Target: Fumarate lyase N-terminal domain-containing protein, from Eurotiales; the sequence used here may be one domain of it.

Target sequence: MYISAFDSRMFRNLFGTEEIRRIFTDEAYAQYLVHTEAALARAESMVGVIPRDAGAAITAALDTVKLDFERLSQETEIVGYPVLPLVMQLVQHTPEAMGKYIHWGATTQDIMDVASMLKMKEGLKLVERELDTLIEILTSLSEKHRDTLVGHLQT

Starting binder: GLEDALEVALEQFGDLIGEDFEEAMEEVLEFFKEELEDGDGDDESKIEEKFSKKFLKKDPKYLLAFRIFLLFLRVLRAASSS

Backbone model:
Amino acid sequence: MYISAFDSRMFRNLFGTEEIRRIFTDEAYAQYLVHTEAALARAESMVGVIPRDAGAAITAALDTVKLDFERLSQETEIVGYPVLPLVMQLVQHTPEAMGKYIHWGATTQDIMDVASMLKMKEGLKLVERELDTLIEILTSLSEKHRDTLVGHLQT
Amino acid sequence: GLEDALEVALEQFGDLIGEDFEEAMEEVLEFFKEELEDGDGDDESKIEEKFSKKFLKKDPKYLLAFRIFLLFLRVLRAASSS
């Protein structure tokens, strides 16, 4: 009845499936949105459209943010998009002098587009890794079959 | 100038993208440099159409790079508008 002892290979496949599933969670998507906002602020500081120290300050502050997903869900239902409710939590977490520069000059669609592509990139990297592993296993099995067949024919 | 600003986008978004995407980022950066040299007549729909034709059936890393540069181009235009 307990299958964990029989499914070390099933665990490998199940863990691979769970890793892919984790990339597509709301938590992961929100993290990509946060990272995109931080990178935007850094780039804006470097080109001088927001204060020079704002990008680094925002990046440091956002490293410790813990999002309230229940509040995000409720506010997304009202607004229709998750980015503005998310940005509100980021601003509230960041010292006021710097938090007002979060999301400066961007639209919600811009941030969502980048985050969605980041999510897809990570998903494809995992699929490629799983395919590489599968190819190695199939190649090894083919070599075993060939060696067995060749040995049989030689006798 | 604007080319230097796009280079900043390459640098600051680089950690988010990863080294595996560096070639795609450079190719898309060159695409944007060429489009900006062609003048004021292009809009985002035309830029997106030209991108799709040039990078048709390219893997998603080119689309990620395109979205990053398009985002930053919009920010720079917003900063220069009055």
């Amino acid at each position: 009845m307990y299958i964990s002892a029989f499914d070390s290979r099933m665990f490998r496949n199940l863990f691979g499936t769970e890793e892919i599933r984790r990339i597509f969670t709301d938590e992961a998507y929100a993290q990509y949105l946060v990272h995109t906002e931080a990178a935007l602020a850094r780039a804006e500081s470097m080109v001088g459209v927001i204060p020079r120290d704002a990008g680094a300050a925002i990046t440091a502050a956002l490293d410790t943010v813990k999002l309230d997903f229940e509040r995000l869900s409720q506010e997304t239902e009202i607004v229709g998009y998750p980015v503005l409710p998310l940005v509100m939590q980021l601003v509230q977490h960041t010292p006021e002098a710097m938090g007002k520069y979060i999301h400066w000059g961007a639209t919600t669609q811009d941030i969502m587009d980048v985050a969605s592509m980041l999510k897809m990139k990570e998903g494809l990297k995992l699929v490629e890794r799983e395919l590489d592993t599968l190819i190695e296993i199939l190649t090894s099995l083919s070599e075993k079959h060939r060696d067995t067949l060749v040995g049989h024919l030689q006798t | 100038g604007l080319e230097d600003a796009l280079e900043v986008a390459l640098e600051q978004f680089g950690d988010l993208i990863g080294e595996d995407f560096e070639e795609a980022m450079e190719e898309v950066l060159e695409f944007f440099k060429e489009e900006l040299e062609d003048g004021d007549g292009d809009d985002e729909s035309k830029i997106e159409e030209k991108f799709s034709k040039k990078f048709l059936k390219k893997d998603p890393k080119y689309l990620l790079a395109f979205r990053i540069f398009l985002l930053f181009l919009r920010v720079l235009r917003a900063a220069s508008s009055s």

Every structure and every effect described here is computed by a model; nothing has been measured in the laboratory.

## Design 1: Leu64 to Met, Leu71 to Ala

With both mutations in place, the design is expected to be a weaker binder than the starting sequence, which remains the template. Both residues sit on helix 4 of the binder. Leu64 touches Met117 and Leu118 of the target, and Met64 keeps only Met117. Leu71 rests against the target's Ala106 and Asp110, and Ala71 keeps only Asp110. Binder residues Pro60 and Leu63 also lose their contacts. A likely reason is that alanine is too small to fill leucine's place, but the two mutations are not tested apart.

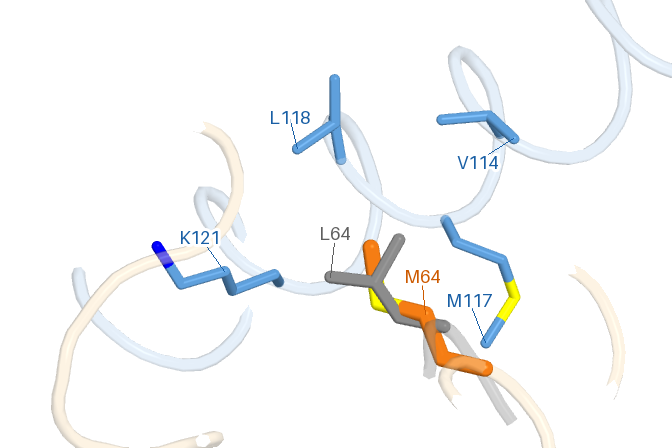
Close-up of Leu64 to Met, with the old side chain in gray, the new one in orange and target residues Val114, Met117, Leu118 and Lys121 in blue. Each close-up shows one of several predicted models, with close polar atoms joined by dashes; the text follows the consensus of the predictions, so the two can differ.

## Design 2: Asp4 to Lys

This mutation leaves the predicted binding about where it was, and the template is unchanged. Asp4 lies near the start of helix 1 and has no lasting contact with the target; nor does Lys4. Reversing a charge matters most when a partner is close by, and here none is, which probably explains the flat result. The one change is a small one, as binder Leu16 picks up a contact with the target's Thr36.

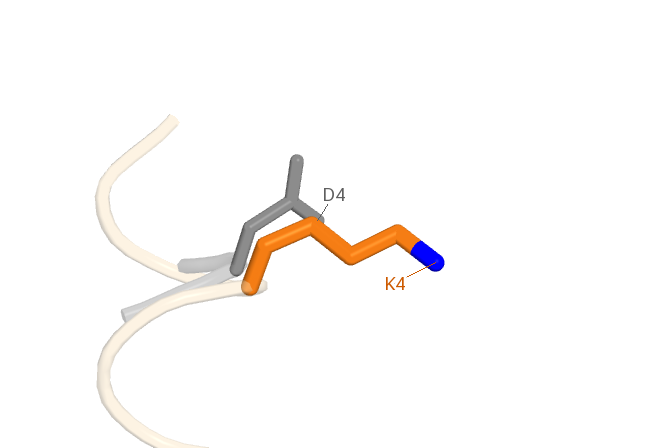
Close-up of Asp4 to Lys, where no target residue is close enough to be drawn.

## Design 3: Phe21 to Trp, Pro60 to Val

The pair brings a predicted gain, and this design becomes the new template. On helix 2, Phe21 leans on the target's Lys121, while Trp21 has no steady contact at all. On helix 4, Pro60 touches only Leu124 of the target, whereas Val60 reaches Met120, Lys121 and Leu124. Binder Leu71 also adds a contact with Ile111. The wider greasy contact of Val60 is the more visible improvement, though the gain belongs to the pair as tested.

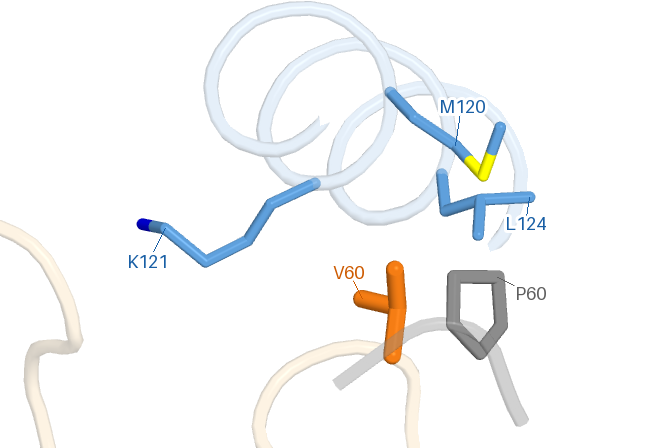
Close-up of Pro60 to Val, with target residues Met120, Lys121 and Leu124.

## Design 4: Phe13 to Tyr, Val75 to Tyr

Together these mutations make the modelled interaction much weaker, so the template stays. In the template, Phe13 on helix 1 sits against Ala39 and Leu40 of the target, and Val75 on helix 4 sits against Glu44, Trp104 and Gly105. With two tyrosines, the model no longer settles on a reliable placement for either side chain, so there are no new contacts to interpret. Tyr75 is much larger than valine and may not fit, but this design cannot say which mutation does the harm.

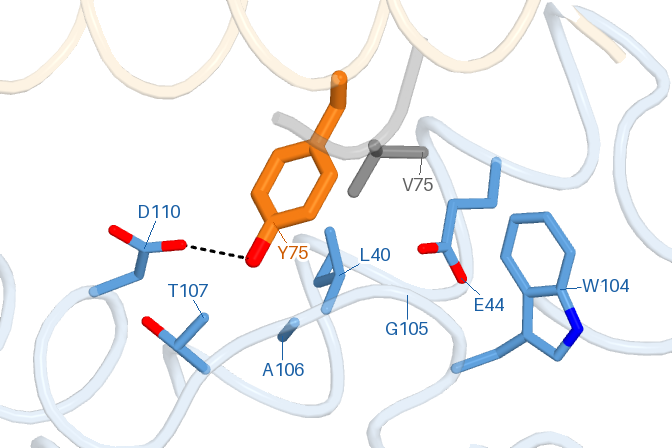
Close-up of Val75 to Tyr, with target residues Leu40, Glu44, Trp104, Gly105, Ala106, Thr107 and Asp110.

## Design 5: Phe13 to Tyr

Tested alone, the helix 1 mutation still gives a predicted loss, a plain one rather than a large one, and the template is kept. Tyr13 holds the same two target neighbors as Phe13, Ala39 and Leu40, and its side chain even gains a hydrogen bond to the backbone of Leu40. An extra hydrogen bond is therefore no guarantee of better binding. Perhaps the cost of placing a polar hydroxyl in a greasy spot outweighs what the bond returns.

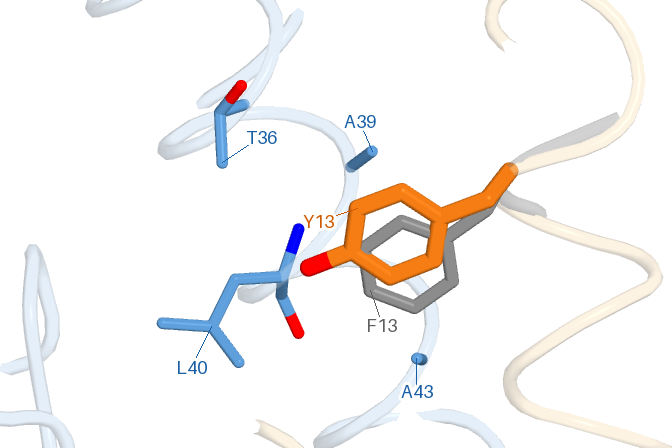
Close-up of Phe13 to Tyr, with target residues Thr36, Ala39, Leu40 and Ala43.

## Design 6: Arg74 to Lys

This design is expected to be a stronger binder, and it replaces the template. Arg74, on helix 4, forms a salt bridge with the target's Asp110 and also touches Thr107. Lys74 keeps the salt bridge but gives up Thr107. Elsewhere, binder Leu71 loses Leu40 and Ala106 of the target, and the binder's own Glu44 comes near Asp110, like charge facing like. On paper the contacts get poorer, so they do not explain the gain. What they do show is that the positive charge opposite Asp110 is preserved.

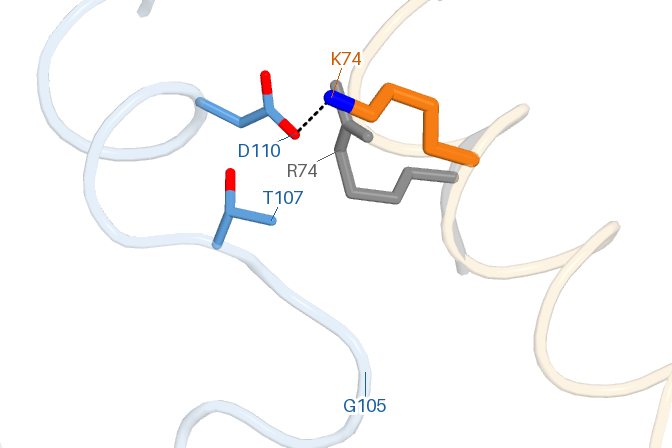
Close-up of Arg74 to Lys, with target residues Gly105, Thr107 and Asp110.

## Design 7: Ala5 to Ile

A large predicted loss follows from this single mutation, and the template does not change. Ala5, on helix 1, touches Val47 of the target, and so does Ile5. The larger side chain does not simply add to the interface, however: the neighboring binder residue Val8 loses its own contact with Val47, even as Leu71 regains Leu40 and Ala106. The bulk of isoleucine probably crowds a place that suits a small residue.

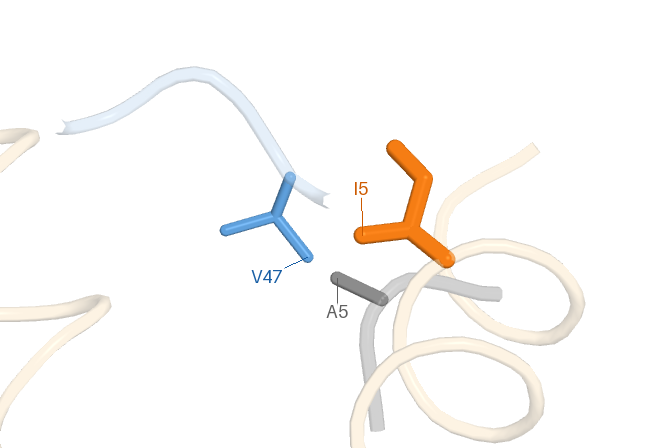
Close-up of Ala5 to Ile, with target residue Val47.

## Design 8: Leu76 to Tyr

The modelled interaction gets much weaker, and the template is retained. Leu76 is on helix 4 at the margin of the interface, where it only grazes the target's Val47. Tyr76 does no more than that. No other contact shifts, so the interface offers no explanation for so large a drop. The lesson is a modest one: a residue with little contact can still matter to the prediction.

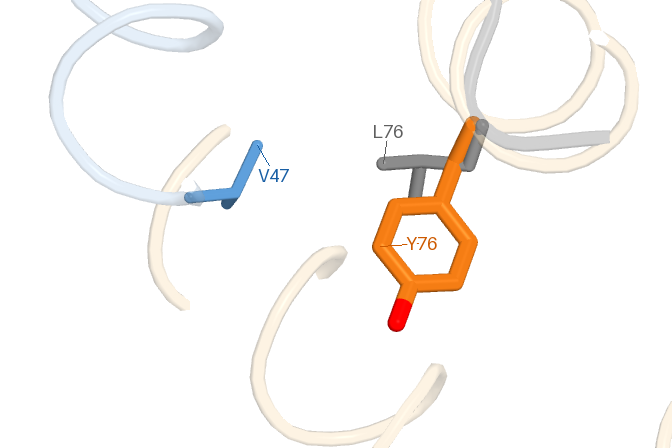
Close-up of Leu76 to Tyr, with target residue Val47.

## Design 9: Ile68 to Val

Here the design is expected to be a weaker binder, and the template carries on. Ile68, in the middle of the helix 4 face, sits against Val114 of the target. Val68 touches the same residue, and binder Leu71 regains Leu40. Valine is one carbon shorter than isoleucine, so it probably fills the space beside Val114 less well, even though the list of contacts looks no worse.

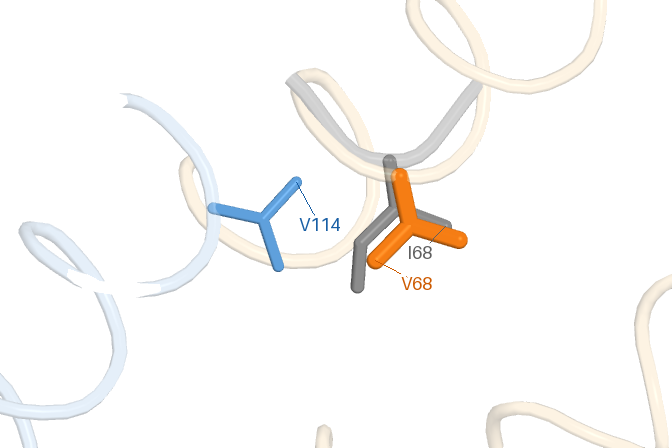
Close-up of Ile68 to Val, with target residue Val114.

## Design 10: Leu63 to Phe, Phe72 to Lys

The two mutations together produce a large predicted loss, leaving the template as it was. Both are on helix 4. Leu63 touches the target's Met117, and Phe72 lies across Leu40, Ala43, Glu44 and Val47. In the new design the model finds no dependable position for Phe63 or Lys72. Putting a charged lysine where an aromatic ring meets mostly greasy neighbors is a plausible cause, but Phe63 may share the blame.

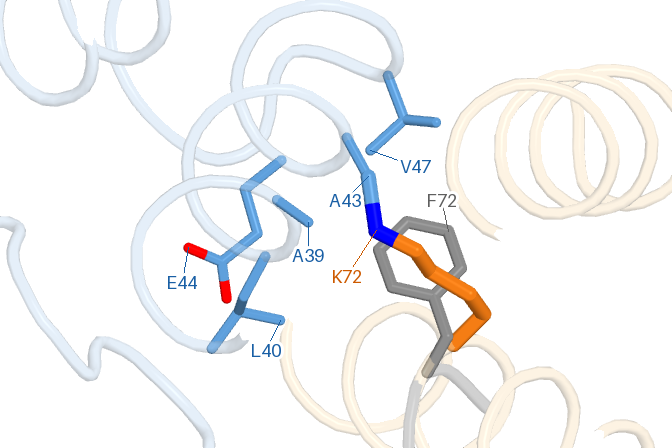
Close-up of Phe72 to Lys, with target residues Ala39, Leu40, Ala43, Glu44 and Val47.

## Design 11: Trp21 to Leu, Phe72 to Gln

This combination also makes a much weaker binder by prediction, and the template stands. Leu21, on helix 2, gains a contact with the target's Lys121 that Trp21 lacks. At position 72, glutamine only brushes Leu40, Ala43 and Val47, where phenylalanine packs firmly and also meets Glu44. The likely reason is that a polar, non-aromatic side chain is a poor substitute for the ring, though the change at position 21 is not separated from it.

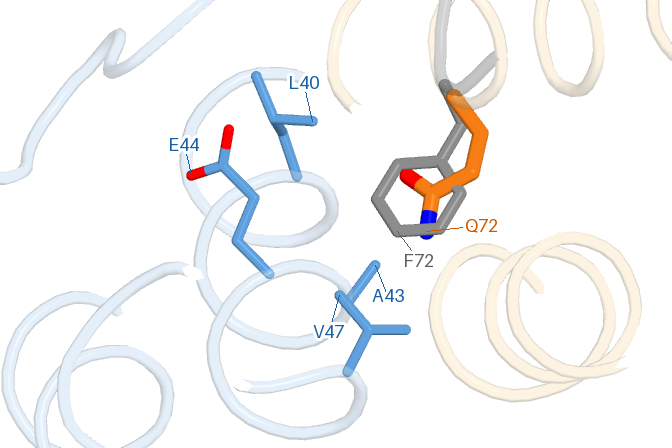
Close-up of Phe72 to Gln, with target residues Leu40, Ala43, Glu44 and Val47.

## Design 12: Arg67 to Pro

A single mutation, and a large predicted loss; the template is not replaced. Arg67, on helix 4, touches the target's Asp113 and Val114 and forms a salt bridge with Asp113. Pro67 still touches both but cannot make the salt bridge. Nearby, Val60 loses Met120 and Leu63 loses Met117, while Leu64 and Leu71 gain contacts. Proline tends to disrupt helices, and its place inside the helix that carries much of the interface is probably the main problem.

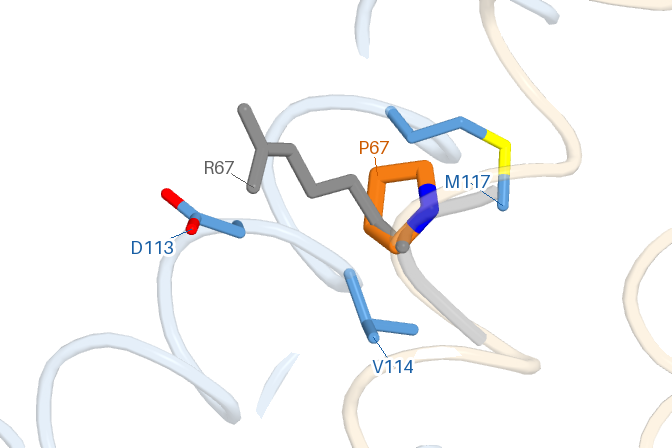
Close-up of Arg67 to Pro, with target residues Asp113, Val114 and Met117.

## Design 13: Gln12 to Thr, Leu71 to Met

The modelled interaction gets stronger with this pair, which becomes the new template. On helix 1, Gln12 touches Arg42, Ala43 and Met46 of the target, with a backbone hydrogen bond to Arg42; Thr12 keeps only the contacts with Arg42 and Ala43. On helix 4, Leu71 meets Asp110, Ile111 and Val114, whereas Met71 exchanges Ile111 for Thr36. Arg67 loses its salt bridge with Asp113, so that bond is evidently not essential to a good prediction. Methionine's long, flexible side chain may help it reach Thr36, but the contacts do not clearly account for the gain, and neither mutation can claim it alone.

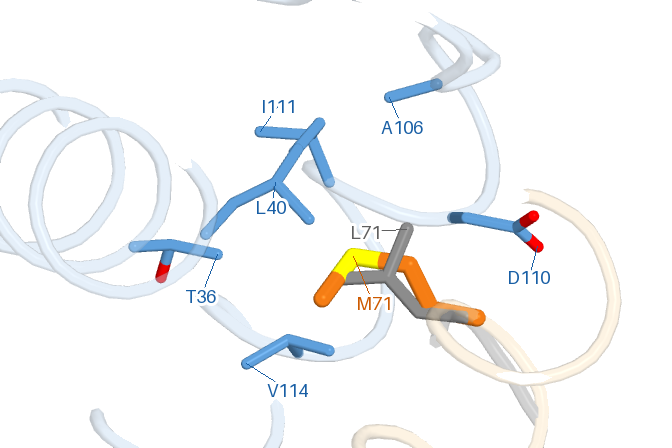
Close-up of Leu71 to Met, with target residues Thr36, Leu40, Ala106, Asp110, Ile111 and Val114.

## Design 14: Val8 to Ala, Phe72 to Met

Against the new template, this design shows a predicted loss and is not carried forward. Val8, on helix 1, touches Met46 and Val47 of the target; Ala8 touches Ala43 and Met46. Phe72 covers four target residues, and Met72 keeps just Ala43. Thr12 gains hydrogen bonds to Ala39 and Arg42, which evidently do not make up the difference. Both replacements give up greasy contact with Val47, a reasonable explanation for the pair.

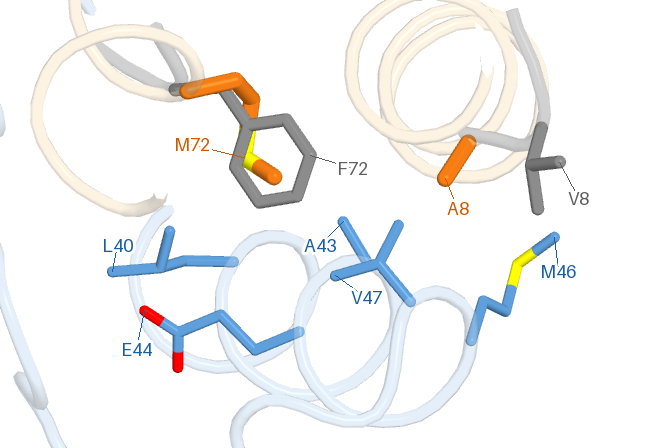
Close-up of Phe72 to Met and Val8 to Ala, with target residues Leu40, Ala43, Glu44, Met46 and Val47.

## Design 15: Asp4 to Lys, Ala5 to Thr

The double mutant is expected to be a weaker binder, and the template holds. Lys4 again finds no steady partner on the target. Thr5 touches Val47, just as Ala5 does. Arg67 regains its salt bridge with Asp113, while Leu16 loses Thr36. Because Asp4 to Lys alone made little difference in an earlier template, suspicion falls on Thr5, which is larger and more polar than alanine. That remains an inference, since the contacts themselves barely change.

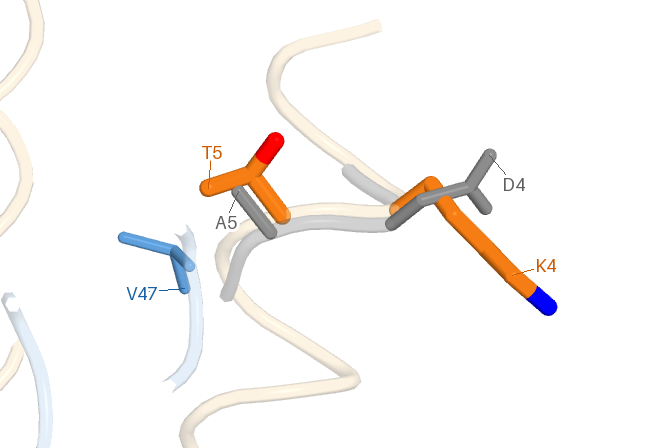
Close-up of Ala5 to Thr and Asp4 to Lys, with target residue Val47.

## Design 16: Leu16 to Lys, Ile17 to Phe

These neighboring helix 1 mutations bring a large predicted loss, and the template remains. Leu16 nestles among His35, Thr36, Ala39 and Leu118 of the target; Lys16 loses them all and merely grazes Glu122. Ile17 offers a backbone hydrogen bond to Lys121, which Phe17 replaces with side-chain contact. Charged lysine is a poor match for the spot leucine fills, the likeliest reason for the drop, although Phe17 may contribute.

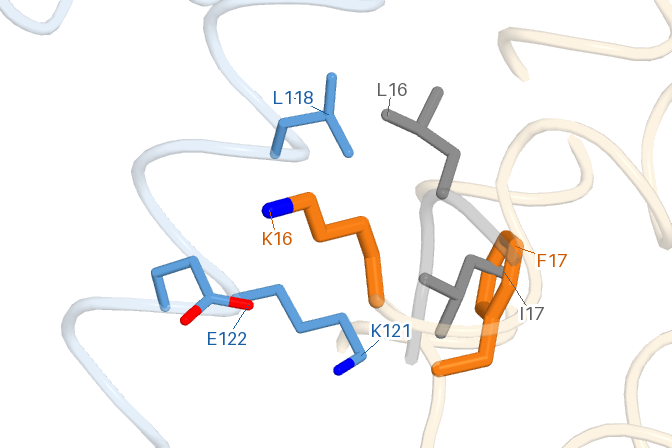
Close-up of Leu16 to Lys and Ile17 to Phe, with the old binder laid onto the new pose and target residues Leu118, Lys121 and Glu122.

## Design 17: Ile17 to Gly, Leu64 to Met

The outcome is a predicted loss, so the template is again unchanged. Gly17 keeps the backbone hydrogen bond to Lys121, and Met64 keeps all of Leu64's neighbors: Met117, Leu118 and Lys121. The losses are elsewhere on helix 1, where Phe13 leaves Ala43 and Leu16 leaves Thr36 and Ala39. Glycine makes helices more flexible, which may loosen this one, but the pair is not separated.

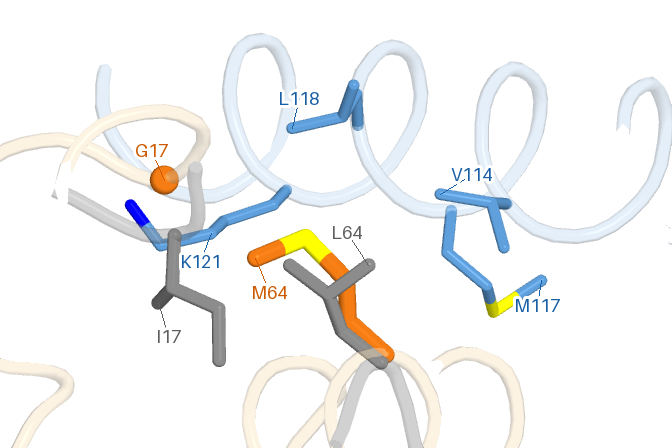
Close-up of Leu64 to Met and Ile17 to Gly, with target residues Val114, Met117, Leu118 and Lys121.

## What this target wants from a binder

The best design overall is Design 13, carrying Thr12, Trp21, Val60, Met71 and Lys74, and it is predicted to bind far more strongly than the starting sequence.

Final binder: GLEDALEVALETFGDLIGEDWEEAMEEVLEFFKEELEDGDGDDESKIEEKFSKKFLKKDVKYLLAFRIFLMFLKVLRAASSS

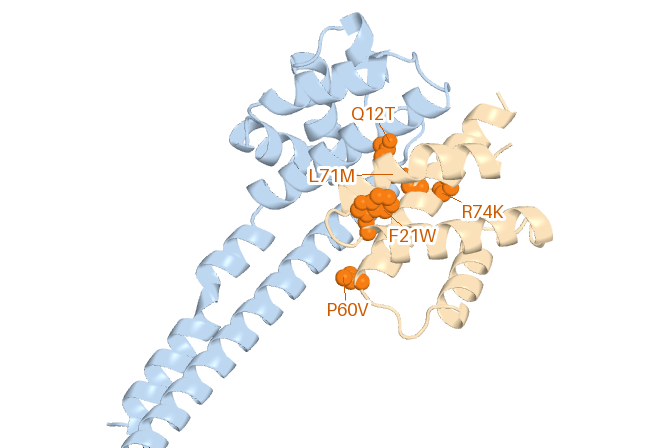
The whole final complex, with the target in pale blue, the binder in pale orange and the side chains that differ from the start as orange spheres.

The predictions favor a greasy face built from helices 1 and 4. On helix 1, position 13 wants phenylalanine, since tyrosine is weaker even on its own. Leucine at 16 looks well suited to its pocket, and position 5 seems to want something as small as alanine. On helix 4, isoleucine is preferred to valine at 68. Phenylalanine at 72 looks like an anchor: lysine, glutamine and methionine all accompany losses there, though always beside a second mutation. Leucine at 64 also appears preferable to methionine, with the same doubt.

Position 74 needs a positive charge facing the target's Asp110, with lysine favored over arginine. Valine at 60 and methionine at 71 belong to pairs that improve the prediction, so their own shares are unknown.

What to avoid is proline within helix 4, extra bulk at position 5, tyrosine at 76, and charged or polar side chains where the target offers a greasy surface. Counting contacts is not enough, because several designs keep or gain them and are still predicted to bind less well.